The target, a NIPSNAP domain-containing protein, has this sequence: MLHQLRIYEIFERNKAAFHARFRDHAARIMARHGFKIVAMWETRSATRTEFAYILAWPDAETKAARWASFMADPEWTEIKRVTAIEHGDLVGAIEDRLMVLTDYSPRL

The binder is a nanobody (VHH), which starts as: QLQLVESGGGLVQAGGSMRLSCAASRNVGDFEVGWHRQAPGKQRELVAQIYLTHTYYADSVKGRFTISRDNTKNTVYLQMNSLKVEDTAVYYCAAWEDSKERFYWGQGTQVTVSS

Computed backbone of the complex, before any changes:
């Protein structure tokens, strides 16, 4: 069992558009490709607002395959294109970490 | 910075074939690369795309168009066979860089299919 942490810097000006895209489109399309979203958070530091989420994967091979099928999804391609025309870039920096749960951790 | 340059467009008779090329200024092997087209008075539509080993084709071109890439030349191709007048459009190459969530677009190449 692997977990994938993704952290997006989201711009305050575009925050509503980012959440609308993720809530109304990305999460649904991810589910269609077998993504297992553990949870999604918004957090704020002194310097930026972030959207963080954790994905659960049985192994790295499955993660790679499901990401590839999601990235190749034509509906997702069109949503990205339309969003870029309407709002420009929605995110800034992106962090991506593959993690293994410690044996003393509470279950996720 | 990524630049995309399309080539290979022009005039072709219906039933003919044409190959478009999209030359990238650097390696795009980990990018989603695709071809979109826009006919006069119509919205731009996704025609074909490739990401790693996955390909997609719009229903209107399935069986007639083939997308491929040569990473040694940083080039993505669209082979168009059995062309129809309806395929007349400006064809644009697009690449998506996932690590920056950014599209890059070429300037387009005109394809005109005459009856």

The site is mostly helical, made up of the target's Arg21 and residues from Trp67 to Ala84, with Arg6, Tyr8 and Ile94 on strands and Asp73, Asp89 and Val91 in loops. The nanobody meets it with its three CDR loops and part of its framework. All structures and binding effects described here are computed, not measured. Numbering runs sequentially along each chain and follows no antibody scheme. Each round makes a substitution in the best nanobody so far, called the reference, and is judged against it.

Glu101, in the binder's CDR3, forms a salt bridge with the target's Arg21 and lies against its Val91 and Ile94. What does E101Y do?

The substitution is predicted to be very damaging, and the variant cannot be placed on the target with confidence. Tyrosine could in principle cover the hydrophobic pair, but it is bulkier and offers the arginine no negative charge, which may be the costly part.

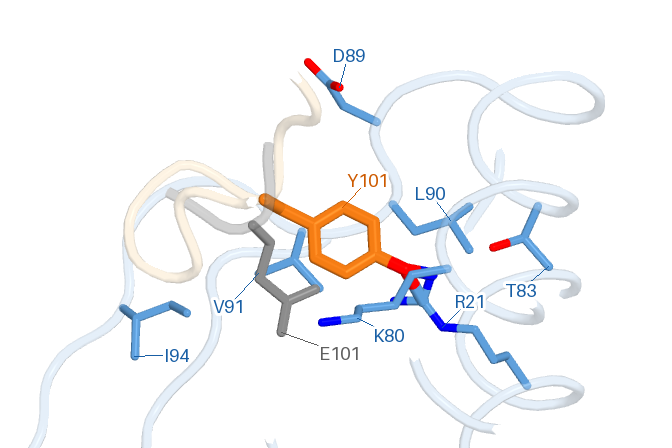
E101Y is shown with the old side chain in gray, the new one in orange and target residues, including Arg21, Val91 and Ile94, in blue. The close-ups each come from a single predicted structure, whose polar contacts are dashed; only those that persist from model to model count as bonds in the text.

In CDR2, Gln49 hydrogen-bonds to the backbone of target Ala72 and to target Thr77, against which it also rests. How does Q49K compare?

It comes out far behind in the prediction, with no dependable binding geometry. A glutamine amide can both donate and accept hydrogen bonds. Lysine only donates, and it probably brings a charge into a close-fitting spot with nothing to balance it.

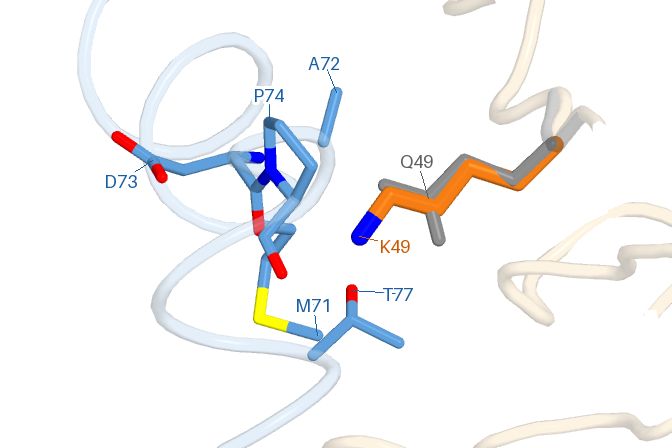
Q49K is laid onto the reference pose beside target Ala72, Pro74 and Thr77.

Tyr51, also in CDR2, sits against the target's Ala68 and Met71. What follows when Y51F keeps the ring and removes the hydroxyl?

The calculation strongly disfavors it and settles on no reliable complex. The packing contacts do not explain so large an effect, since phenylalanine should be able to make them too. The hydroxyl may have a polar role that they do not reveal.

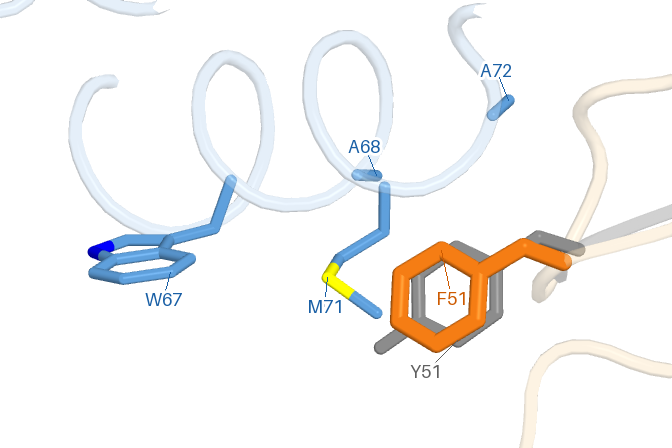
Y51F appears with target Trp67, Ala68, Met71 and Ala72.

E101M puts a flexible, nonpolar chain where the binder's glutamate meets target Arg21, Val91 and Ile94. How does that exchange fare?

It is predicted to be very harmful, and the nanobody's placement becomes uncertain. Methionine is close to glutamate in length and suits valine and isoleucine, so the bulk of tyrosine now looks a less likely explanation than the salt bridge that both substitutions remove.

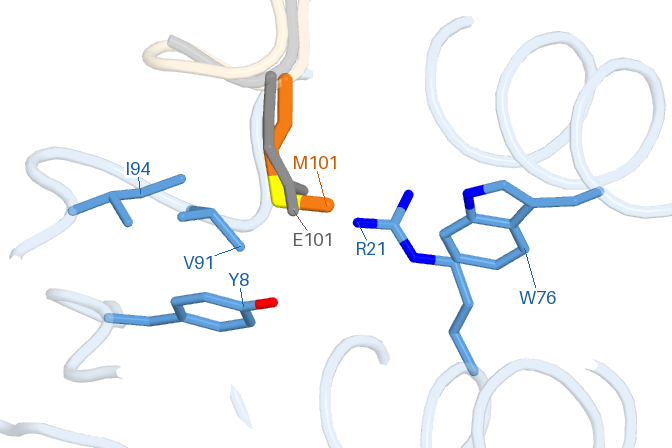
E101M is drawn among target Tyr8, Arg21, Trp76, Val91 and Ile94.

Thr55 in CDR2 has no lasting contact with the target. What is the effect of T55I?

This substitution is predicted to be advantageous, and the variant becomes the reference. Ile55 makes no lasting contact either, so the interface offers no direct explanation. Its binder neighbors do reach the target, His54 at Ala68, Ser69 and Ala72, and Tyr56 at Pro74. A more hydrophobic beta-branched residue between them might help hold them in position.

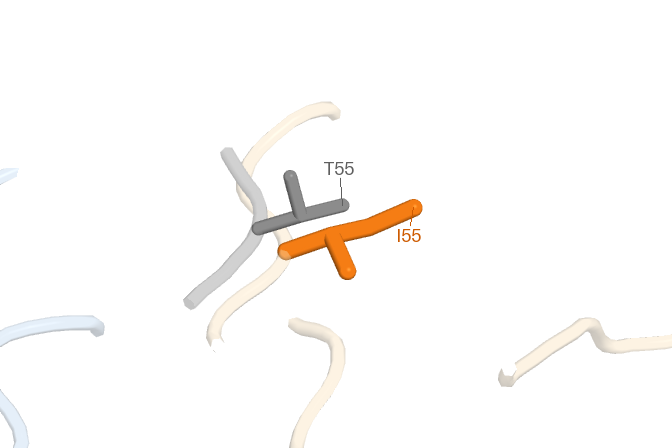
T55I is shown with no target residue near enough to draw.

Asp98 in CDR3 leans against the target's Met71. With Ile55 in place, what comes of D98T?

The result is computed to be highly unfavorable, leaving no trustworthy picture of the complex. The methionine contact alone gives no reason to need an acid here. Aspartate often stabilizes turns by bonding to nearby backbone, so it may be shaping CDR3 in a way that the neutral, branched threonine cannot.

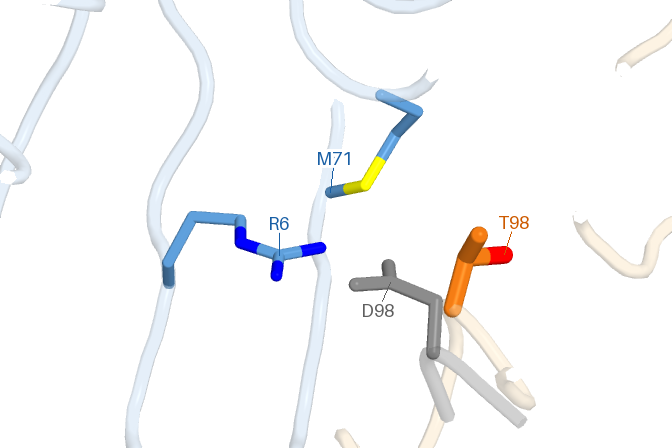
D98T is seen next to target Arg6 and Met71.

In the Ile55 reference, the binder's Glu101 still pairs with target Arg21 and touches Val91, though no longer Ile94. How does E101M behave in this background?

Again it falls far behind in the prediction, without a well-defined binding mode. The gain from position 55 does not appear to make the charge pair dispensable.

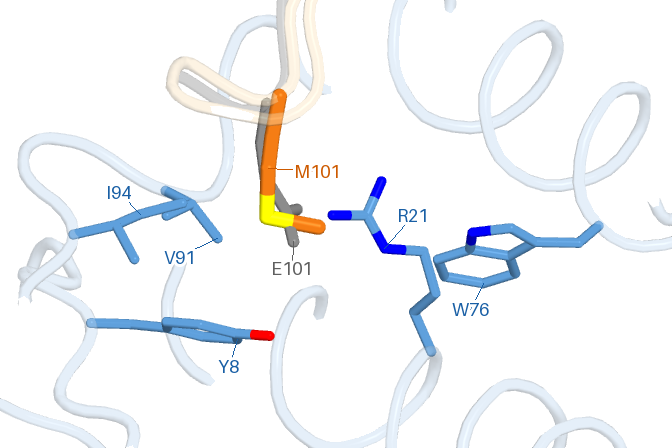
E101M in the Ile55 background is shown near target Arg21, Val91 and Ile94.

Next along CDR3, Arg102 makes a salt bridge with Asp89 in a target loop. What happens with R102K, which trades one basic residue for another?

The substitution is predicted to be tolerated, about level with the reference, which keeps its arginine. Lys102 only grazes Asp89. Since a looser contact costs so little, a positive charge in the vicinity may matter more than the exact geometry of the pair.

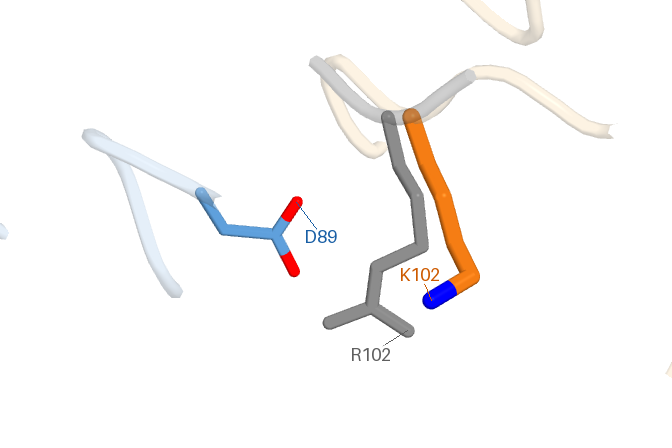
R102K is pictured with target Asp89.

The ring of Phe103, in CDR3, lies along the target's Lys80 and Arg81. Where does F103L stand against the reference?

It is heavily disfavored by the calculation, and no convincing arrangement of the partners emerges. Lysine and arginine have long hydrocarbon stems and cationic tips, both of which suit an aromatic face. Leucine keeps the hydrophobicity but presumably lacks the breadth and flatness to cover them.

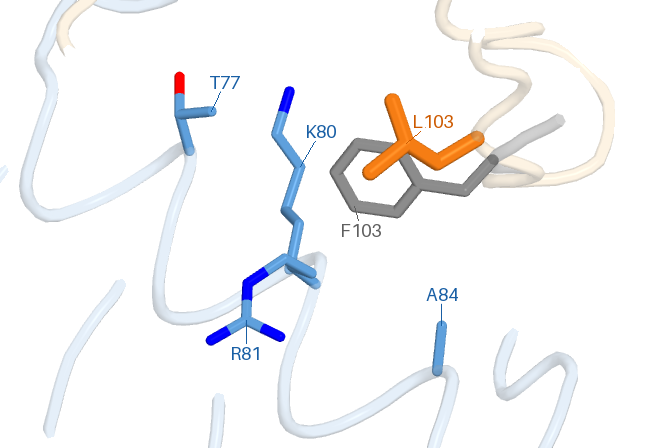
F103L is drawn against target Thr77, Lys80, Arg81 and Ala84.

What about F103S, which offers target Lys80 and Arg81 a small polar side chain in place of that ring?

This too is predicted to be severely damaging, with the binding mode left unresolved. Serine can form hydrogen bonds, but it is probably too short to replace the surface that the ring supplies. Together with leucine, it suggests a need for a large aromatic residue.

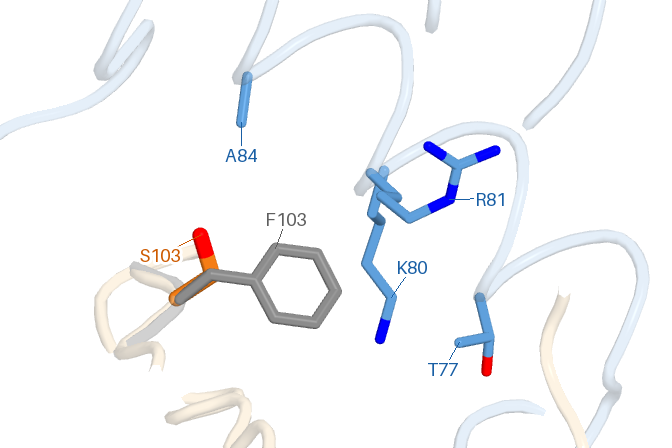
F103S is overlaid on the reference pose by target Lys80 and Arg81.

D98R lengthens the CDR3 side chain that touches target Met71 and reverses its charge. How does the design respond?

It comes out far behind in the prediction and has no credible docked position. The target's Arg6 is nearby and could repel an arginine. Threonine also does badly, however, so the simpler inference is that aspartate itself contributes, through its charge or its effect on the loop.

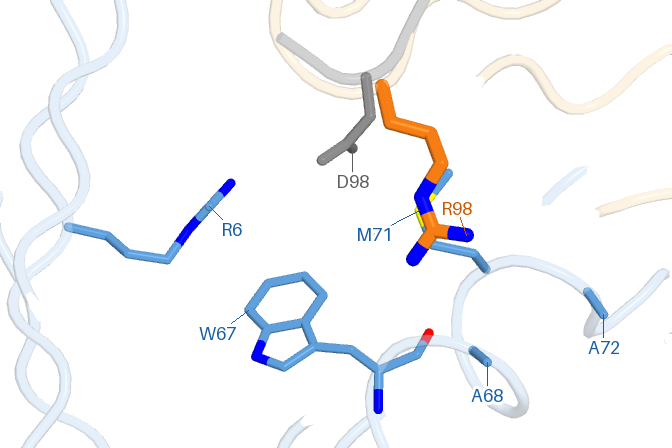
D98R is laid onto the reference pose near target Arg6, Trp67 and Met71.

Y51K replaces the CDR2 ring resting on target Ala68 and Met71 with a long, charged chain. What is the outcome?

The calculation finds it very unfavorable and cannot seat the nanobody reliably. Alanine and methionine form a nonpolar patch that would do little to compensate a partly buried charge, and a flexible lysine is unlikely to reproduce the shape of tyrosine.

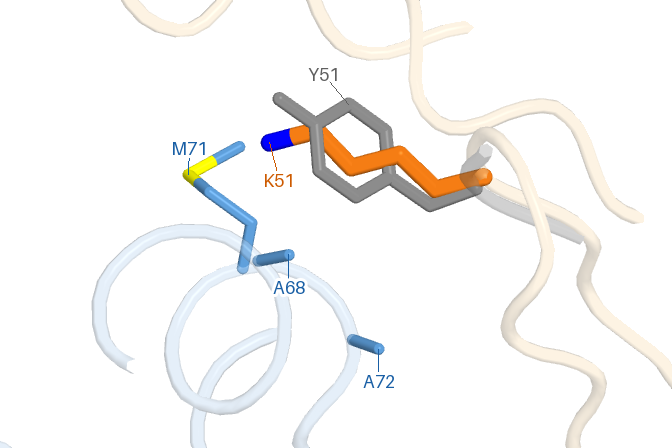
Y51K is superimposed on the reference pose with target Ala68, Met71 and Ala72.

And how does Y51I fare, presenting a branched hydrocarbon to the same target pair, Ala68 and Met71?

It is predicted to be very harmful, again with no clear bound arrangement. Hydrophobicity alone seems insufficient here. Isoleucine has neither the reach of tyrosine nor the hydroxyl that phenylalanine also lacks.

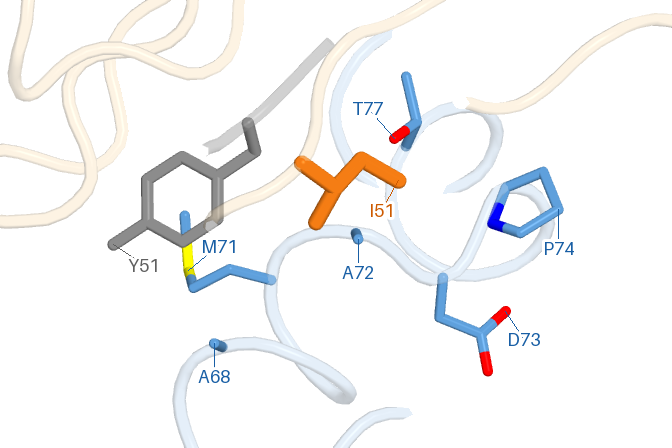
Y51I is set on the reference pose near target Ala68, Met71, Ala72 and Pro74.

The binder's Arg102 is paired with target Asp89. What does R102Y, with its neutral ring and hydroxyl, do there?

The variant is strongly disfavored by the calculation, and its position on the target is in doubt. Tyrosine could donate a hydrogen bond to aspartate, but it cannot complement the charge. Given that lysine is tolerated, loss of the positive charge is the likely cause, perhaps compounded by the rigid ring.

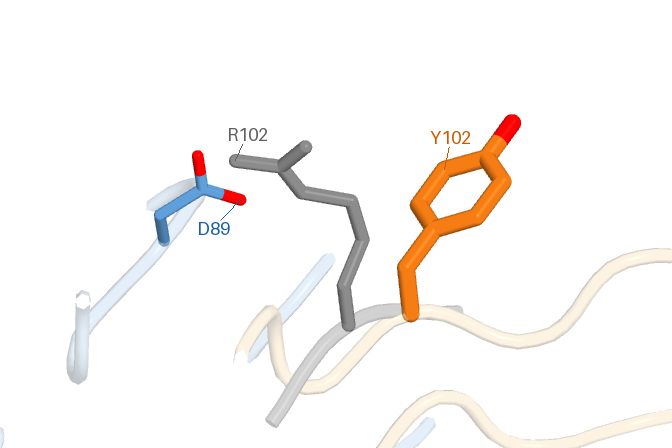
R102Y is shown beside target Asp89.

Glu32 in CDR1 has a hydrogen bond to the target's Thr77 and a salt bridge with its Lys80. What results from E32L?

The variant comes out far ahead in the prediction and becomes the reference, now carrying Leu32 and Ile55. Leucine gives up both polar interactions and simply nestles against Thr77. A plausible reading is that this spot, near target Met71 and Ala72, is sheltered enough that stripping water from a carboxylate costs more than its bonds return. A salt bridge in a model is not necessarily a net benefit.

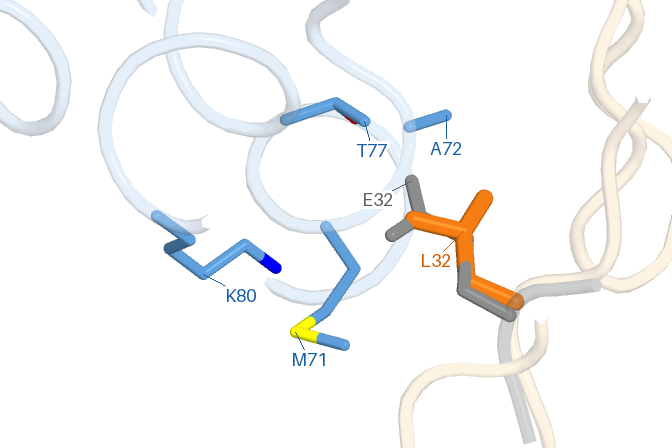
E32L appears among target Met71, Ala72, Thr77 and Lys80.

With Leu32 present, the binder's Arg102 still bridges to target Asp89. How does R102Y compare with this reference?

It is once more computed to be highly unfavorable, and no secure complex is found. Even the large gain in CDR1 does not seem to free CDR3 from its need for a cation near Asp89.

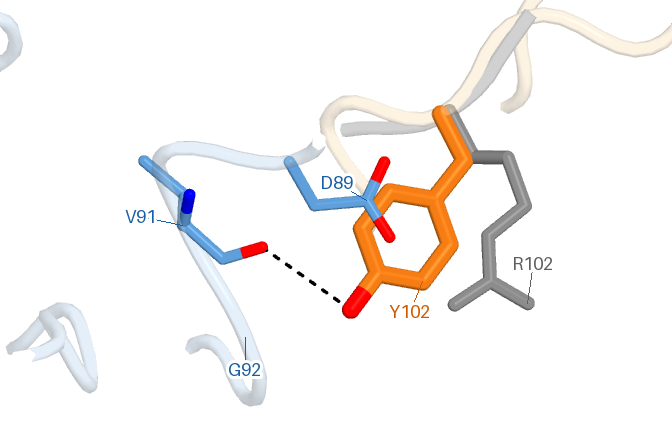
R102Y in the Leu32 background is drawn with target Asp89, Val91 and Gly92.

The binder's Leu32 rests against target Thr77. What happens when L32F enlarges this nonpolar side chain?

The substitution is predicted to be very damaging, and the nanobody loses its well-defined placement. The space beside the target's helices probably accommodates leucine but not a wider, stiffer ring. Size and shape appear to count here along with hydrophobicity.

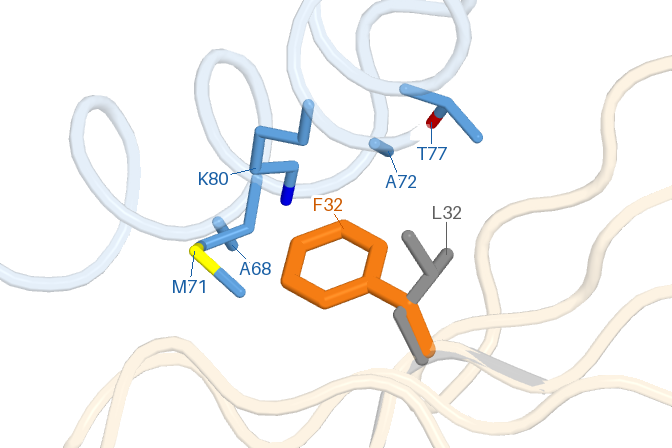
L32F is laid onto the reference pose amid target Met71, Ala72, Thr77 and Lys80.

Phe103 of the binder covers target Lys80 and Arg81. What does the indole introduced by F103W change?

It is predicted to be helpful, and Trp103 joins Leu32 and Ile55 in the reference. Tryptophan retains the contacts with Lys80 and Arg81, extends to target Thr77 and hydrogen-bonds to the backbone of Lys80. The broader face and the ring NH probably both contribute, in keeping with the poor showing of the smaller leucine and serine.

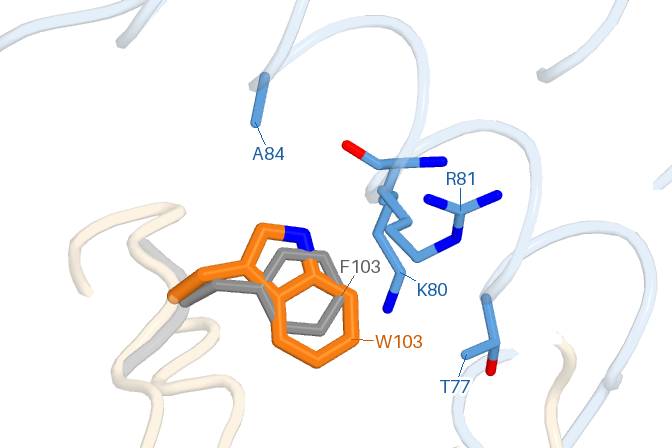
F103W is seen alongside target Thr77, Lys80, Arg81 and Ala84.

Y51N puts a short amide where the binder's tyrosine meets target Ala68 and Met71. How does it fare?

It comes out far behind in the prediction, so Tyr51 stays. Asn51 has no persistent contact with the target, the nanobody shifts, and the backbone hydrogen bond between its framework Arg44 and target Arg81 is lost. Tyrosine may therefore help set the orientation of the whole binder, with a combination of ring and polar tip that none of the replacements offers.

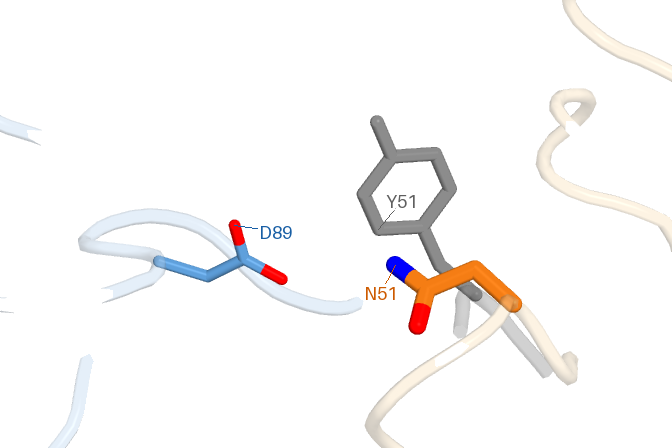
Y51N is shown with the earlier binder laid onto the new pose and target Asp89 drawn.

The best design overall carries E32L, T55I and F103W. It comes out far ahead of the start in the prediction, and its interface is modelled with confidence. Its sequence is: QLQLVESGGGLVQAGGSMRLSCAASRNVGDFLVGWHRQAPGKQRELVAQIYLTHIYYADSVKGRFTISRDNTKNTVYLQMNSLKVEDTAVYYCAAWEDSKERWYWGQGTQVTVSS

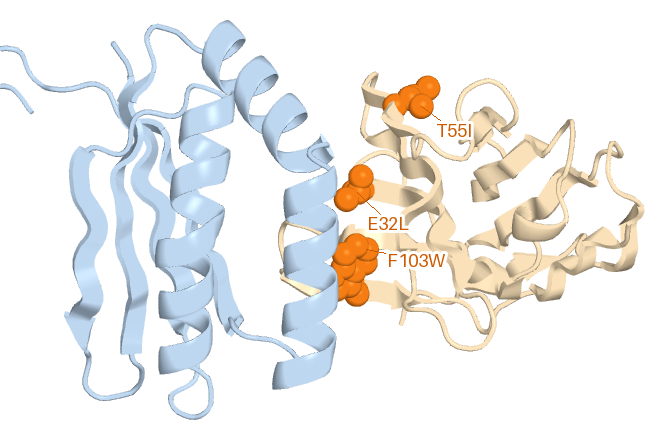
The whole final complex has the target in pale blue, the binder in pale orange and the side chains that differ from the start as orange spheres.

Against this target, the predictions favor a binder that covers the helical surface with well-fitted, mostly uncharged side chains. Binder position 103 calls for a broad aromatic, preferably tryptophan, over target Thr77, Lys80 and Arg81. Position 51 calls for tyrosine against target Ala68 and Met71, and position 49 for glutamine bonding to target Ala72 and Thr77. Leucine is preferred at 32 and isoleucine at 55, although neither holds a steady target contact in the final model. The binder's Arg44, Leu46, His54, Tyr56, Trp96 and Trp105 complete the interface, but their preferences are untested.

Charge is favored at particular places in CDR3: glutamate at 101 facing target Arg21, arginine or lysine at 102 near target Asp89, and aspartate at 98, whose role is less clear. The predictions argue against neutralizing any of these, placing a positive charge at 49, 51 or 98, shrinking the aromatic at 103, putting phenylalanine at 32, or removing even the hydroxyl from Tyr51.